The starting design was a nanobody of 124 residues, directed at a transcriptional regulator of the Spx/MgsR family from Pseudomonadota.

Target sequence: MLRVFGIRRCDTMSRAMAWLNEHQLEFHLHDYKKDGVPADRLAGWIERAGWRAIVNTKGTTFRKLPPEVTADLDDARAQPLLTEHPSAIRRPIIEHGGHLLIGFDPAHWSEILKRKSNE

Starting nanobody: QVQLVESGGGLVQPGGSLRLSCAASGFTFRSYVMGWFRQDPGKEREFVAALDSLGGSTAYADSVKGRFTISRDNAKNTLYLQMNNPKPEDTAVYYCARSRVLAITGNPRAYDYWGQGTQVTVSS

Here is the predicted structure of the unmutated complex.
């Protein structure tokens, strides 16, 4: 069963969950607004992928933040920022078989989620 | 049995060009984000370029942007780095790498397999 991380009330998340259902992939949604931001997983994502791959710098939540908060971001400063503002985390994030999938990408999802991850 | 084998390195003059290749085997190449890194002796590996699994998105280090082009041929299981207008500071061993983070990233910790490297020397 897949773990899908994001915010339920988002158009991108709705499309992603519809895609998973169409492809008969069972999943559990971790909704940051309901369940909180998982601090240990977030730290691992940032450490592994770097903050630029995790922070949605083009989204409205990030762009509305004061410049003194967003200037000179790094991996360490991204952790508390995203904990306080989960809408700035790129969504969805999927952990599957040692892979970390960031954003809704049906082509990647078809290649990775429909097979075992022992590659 | 994952293998990444770089080739095409050598001596190049400033203002010339060189194309590096990375032959991939032992995995489903088209499914993975791939990257090029480089390393001088005694220094840490430096990000050069990354390309998503289907070739639609790229990222480049600022030092090579506009001069180097990353590409892939999924039918041939081959990753490429076209090095146009190289400079002496581009002299390094160049490494091909595979990522299990399926988004563009320059973080070497996202990459789980690395080639043996190919030497590029840009004459001064």
């Amino acid at each position: 069963m897949l773990r899908v991380f994001g915010i339920r009330r988002c158009d991108t998340m709705s499309r992603a969950m519809a895609w998973l259902n169409e492809h008969q992939l069972e999943f559990h949604l971790h909704d940051y607004k309901k369940d909180g931001v998982p601090a240990d997983r977030l730290a691992g994502w940032i450490e592994r992928a770097g903050w630029r791959a995790i922070v949605n710098t083009k989204g409205t939540t990030f762009r509305k933040l004061p410049p003194e908060v967003t200037a000179d971001l790094d991996d360490a400063r991204a952790q508390p920022l995203l904990t306080e503002h989960p809408s700035a985390i790129r969504r969805p994030i999927i952990e599957h078989g040692g892979h970390l999938l960031i954003g809704f990408d049906p082509a990647h999802w078809s290649e990775i989620l429909k097979r075992k991850s022992n590659e | 049995q994952v293998q990444l084998v770089e080739s095409g390195g050598g001596l190049v003059q400033p203002g010339g060009s060189l194309r590096l290749s990375c032959a991939a085997s032992g995995f489903t190449f088209r499914s993975y984000v791939m990257g090029w890194f480089r390393q001088d002796p005694g220094k840490e590996r430096e990000f050069v370029a990354a390309l998503d699994s289907l070739g639609g998105s790229t990222a480049y280090a600022d030092s090579v942007k506009g001069r180097f082009t990353i590409s892939r041929d999924n039918a041939k299981n081959t990753l490429y780095l076209q090095m146009n207008n190289p400079k002496p500071e581009d002299t390094a061993v160049y490494y091909c790498a595979r990522s299990r983070v399926l988004a563009i990233t320059g973080n070497p910790r996202a990459y789980d397999y690395w080639g043996q490297g190919t030497q590029v020397t840009v004459s001064s």

All structures and binding effects described here were computed, and none was measured. Residues are numbered sequentially along each chain, not by an antibody scheme.

The nanobody's CDR3 lay along the target strand running from H99 to I102, pairing backbone to backbone with target L100, and also reached the target's helical E47, R48 and A49. CDR1 and CDR2 met the target helix bearing A107, H108 and E111, with CDR1 extending to R115 and E119.

## Variant 1: positions 100 and 103

Two CDR3 substitutions, R to L at position 100 and A to V at position 103, gave a far better predicted binder. Leucine gave up arginine's hydrogen bonds to target G97 and E119 but kept the packing on G98 and H99 and the backbone pairing. Valine, like alanine, rested on target I102. Binder Y32 also gained a hydrogen bond to target R115. Added nonpolar burial may explain the gain, though neither substitution was tested alone. This variant became the baseline.

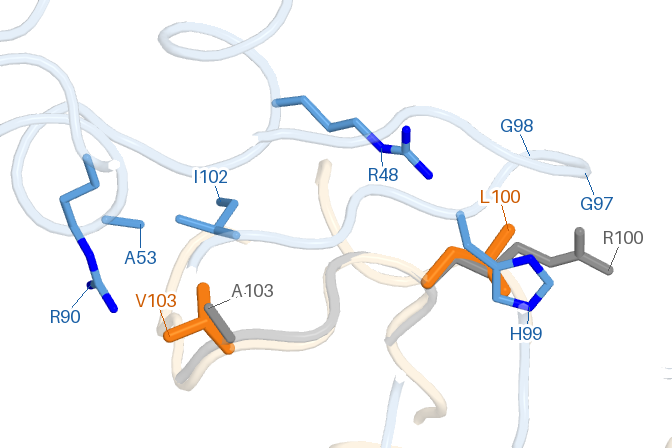
R to L at position 100 and A to V at position 103, near target G98, H99 and I102, with old side chains gray, new ones orange and target residues blue. These views use one predicted model apiece and draw its polar contacts as dashes; a bond that most other predictions lack is treated as absent in the text.

## Variant 2: position 53

S to T at position 53, in CDR2, was computed to be highly unfavorable. Serine had hydrogen-bonded to target H108. Threonine keeps the hydroxyl, yet the model could not place this variant with confidence, suggesting little room for the extra methyl group.

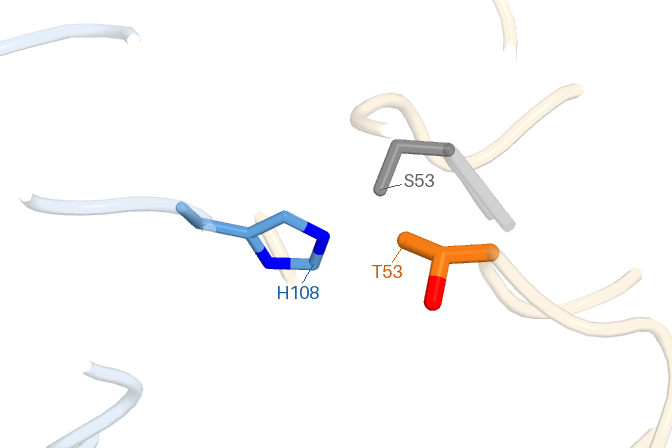
S to T at position 53, beside target H108.

## Variant 3: position 101

With V to F at position 101, the nanobody was predicted to bind much more weakly. This CDR3 valine had nestled against target R48, A49 and L100. No reliable complex emerged with phenylalanine, whose ring was probably too large for the space between helix and strand.

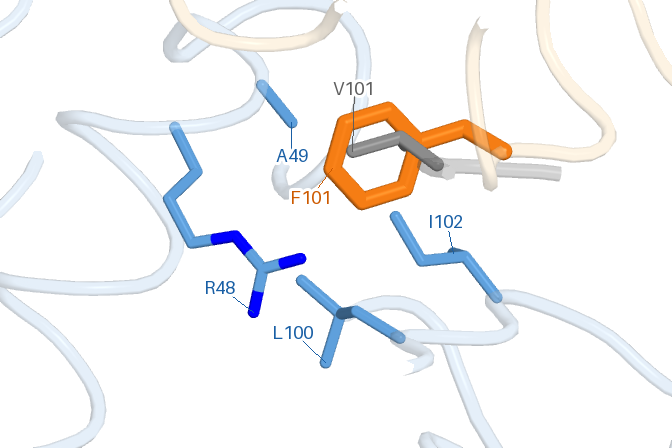
V to F at position 101, among target R48, A49, L100 and I102.

## Variant 4: positions 30 and 102

Combining R to I at position 30 with L to R at position 102 made binding far less likely, by the model. Binder R30 had formed a salt bridge with target E111, while binder L102 had lain against target L101, H108 and I112. The variant's placement was uncertain. Either removing the ion pair or putting a charge on a largely nonpolar patch could have been responsible.

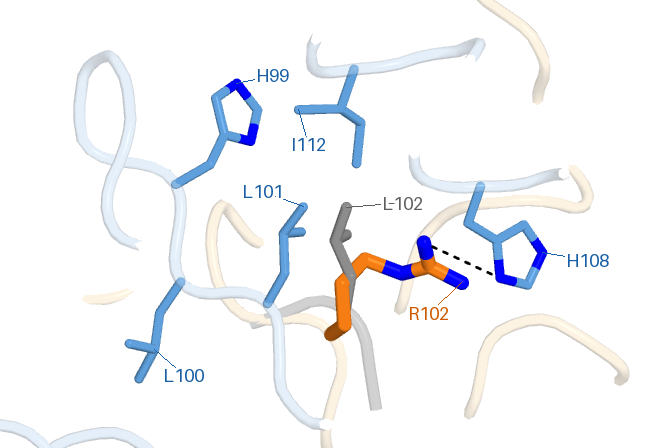
L to R at position 102, near target L101, H108 and I112.

## Variant 5: positions 103 and 110

V to L at position 103, together with A to W at position 110, produced a much poorer predicted binder. The valine had contacted target I102, and the alanine's backbone had hydrogen-bonded to that of target R48. Both replacements were larger and may have crowded CDR3, but no dependable structure was obtained to show this.

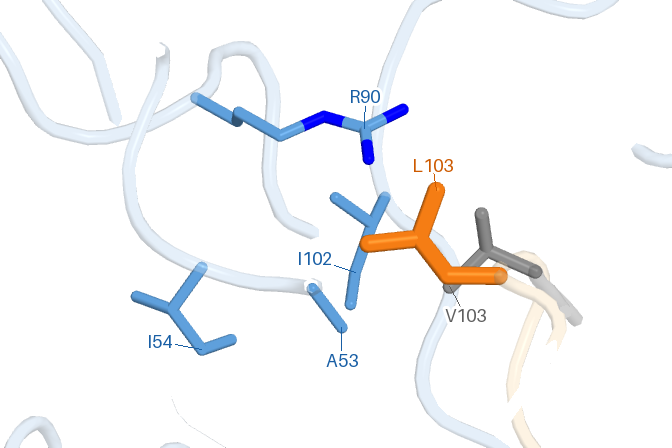
V to L at position 103, laid onto the baseline's pose near target A53, I54, R90 and I102.

## Variant 6: position 32

Y to Q at position 32, in CDR1, was computed to be strongly unfavorable. Tyrosine had packed on target H99 and hydrogen-bonded to both H99 and R115. Glutamine retained only the bond to H99, and neighboring binder S31 lost its bond to target E111. A polar group without the ring was apparently insufficient.

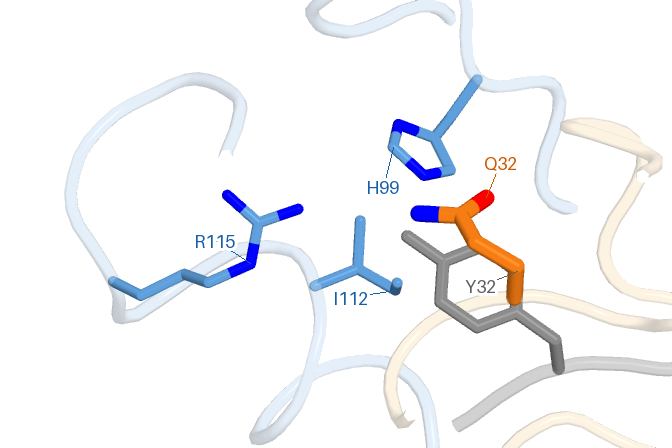
Y to Q at position 32, near target H99, I112 and R115.

## Variant 7: position 102

The variant with L to F at position 102 was predicted to bind more weakly. Phenylalanine preserved the backbone pairing and the contacts with target L101 and I112. It added packing on target H99 but lost both packing and a backbone hydrogen bond at H108. Leucine's shape seemed to suit the space between strand and helix better than a flat ring.

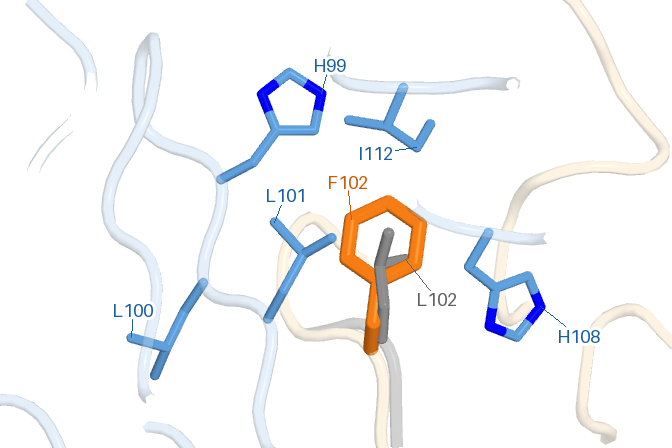
L to F at position 102, among target H99, L101, H108 and I112.

## Variant 8: position 107

N to S at position 107, in CDR3, yielded a far poorer predicted binder. Asparagine had hydrogen-bonded to the backbone of target E47 and R48 while lying against A49. The shorter serine still reached R48 and A49, but not E47. Elsewhere, binder Y32 lost its packing on target H99 and its bond to R115, so the whole interface may have shifted.

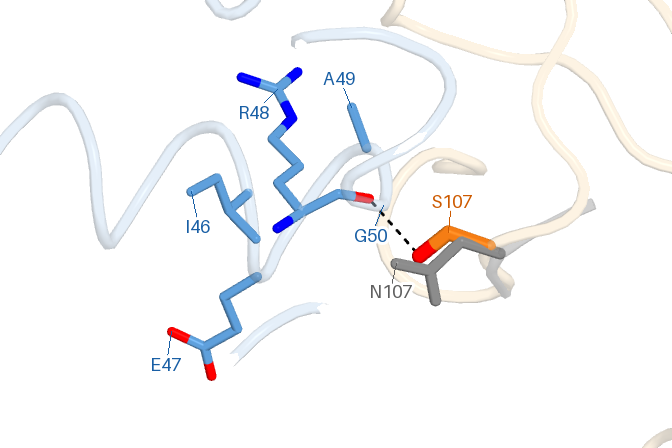
N to S at position 107, beside target E47, R48 and A49.

## Variant 9: position 107

N to V at position 107 left predicted binding essentially unchanged. Valine cannot make asparagine's side-chain hydrogen bonds and instead packed against target R48 and A49. Nonpolar contact apparently compensated, as serine's small side chain had not. The baseline kept asparagine.

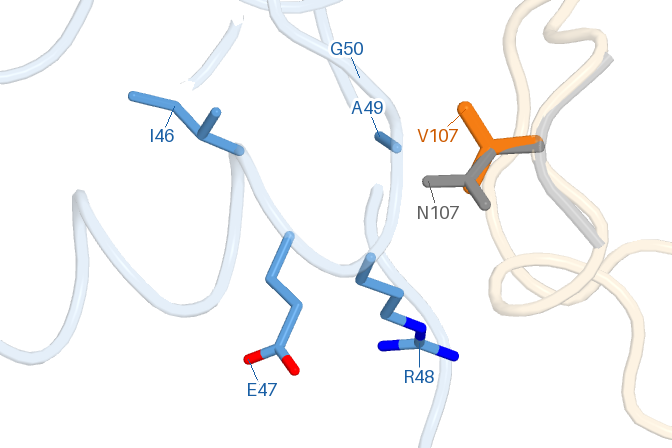
N to V at position 107, beside target E47, R48 and A49.

## Variant 10: position 53

After S to G at position 53, the nanobody was predicted to bind more tightly. Glycine made no lasting contact with the target, but binder D52 took over hydrogen bonding to target H108, despite approaching the like-charged target D105. Binder L54 gained packing on target A107. Removing the side chain probably let CDR2 settle against the helix, consistent with threonine's poor result. This variant became the baseline.

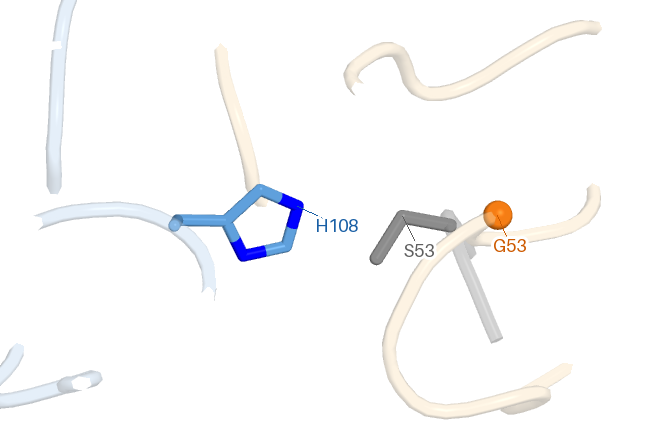
S to G at position 53, beside target H108.

## Variant 11: position 107

N to D at position 107 made the nanobody much less likely to bind, by the model. Aspartate still touched target A49 but lost the bonds to the E47 and R48 backbone. It lacks asparagine's hydrogen-bond donor and, unlike valine, brings a negative charge, which backbone carbonyls and the acidic E47 would be expected to repel.

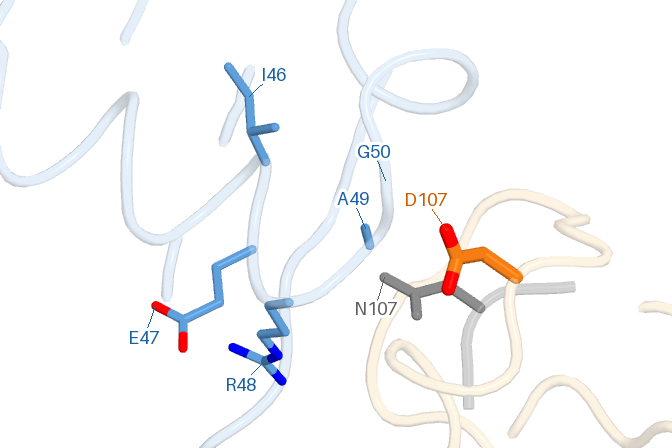
N to D at position 107, beside target E47, R48 and A49.

## Variant 12: position 32

Y to L at position 32 gave a markedly poorer predicted binder. Leucine only grazed target H99 and I112, and tyrosine's hydrogen bonds to H99 and R115 were gone. Together with the glutamine result, this suggested that the site needed ring packing and polar reach in the same side chain.

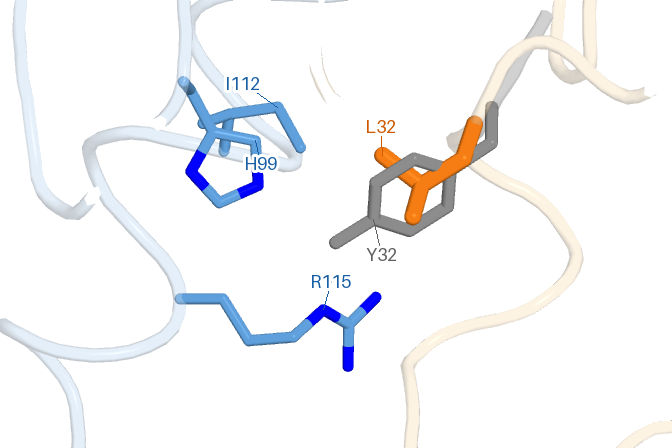
Y to L at position 32, near target H99, I112 and R115.

## Variant 13: positions 100 and 103

The pairing of L to Y at position 100 with V to G at position 103 was computed to be very unfavorable. The leucine had covered target G98 and H99, and the valine target I102. The model found no convincing arrangement for the variant. Tyrosine may have fitted poorly, or glycine may have uncovered I102 and loosened the loop.

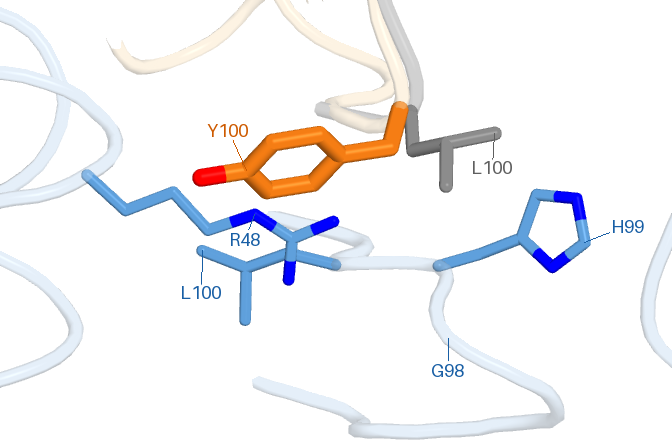
L to Y at position 100, laid onto the baseline's pose near target R48, G98, H99 and L100.

## Variant 14: positions 54 and 109

With L to M at position 54 and R to I at position 109, binding was predicted to be far weaker. Leucine had packed on target A107, H108 and E111, whereas methionine held no stable contact. Isoleucine still lay against target E47 and R48 but could not replace arginine's salt bridge to E47. Either loss, or both, could account for the decline.

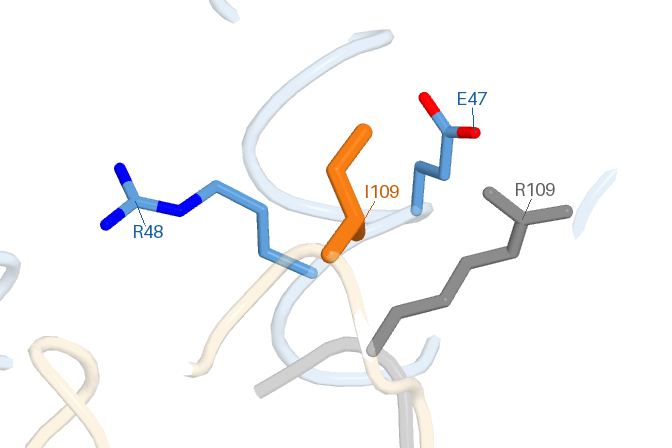
R to I at position 109, beside target E47 and R48.

## Variant 15: positions 31 and 107

S to L at position 31, with N to I at position 107, was computed to be about neutral. Leucine exchanged serine's hydrogen bond to target E111 for packing on H108 and E111 and a backbone bond to H108. Isoleucine traded asparagine's bonds for packing on target A49 and G50, much as valine had packed nearby. Opposing effects could have canceled, and neither substitution was kept.

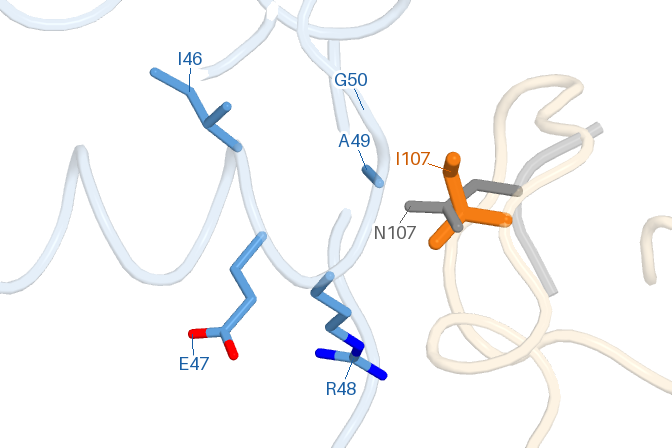
N to I at position 107, beside target E47, R48, A49 and G50.

## The resulting design

Variant 10 was the best overall, a far better predicted binder than the start, with a confidently modelled interface. It carried S to G at position 53, R to L at position 100 and A to V at position 103.

Final nanobody: QVQLVESGGGLVQPGGSLRLSCAASGFTFRSYVMGWFRQDPGKEREFVAALDGLGGSTAYADSVKGRFTISRDNAKNTLYLQMNNPKPEDTAVYYCARSLVLVITGNPRAYDYWGQGTQVTVSS

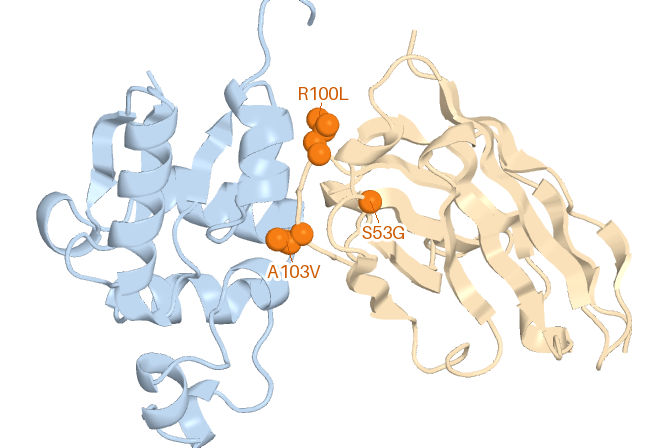
The whole final complex, with the target pale blue, the binder pale orange and side chains that differ from the start as orange spheres.

The predictions favored a CDR3 paired with the target strand and lined with aliphatic side chains: binder L100 on target G98 and H99, V101 between helix and strand, L102 on target L101, H108 and I112, and V103 on target I102. Around this core, they favored tyrosine at binder position 32 and glycine at 53. Position 107 accepted asparagine or a branched nonpolar residue. Binder R30 and R109, paired with target E111 and E47, and binder L54 appeared worth retaining, although each was changed only alongside another residue.

The predictions argued against phenylalanine at binder positions 101 and 102, threonine at 53, glutamine or leucine at 32, and serine or aspartate at 107. Overall, they favored close nonpolar fit without excess bulk, bordered by complementary polar contacts.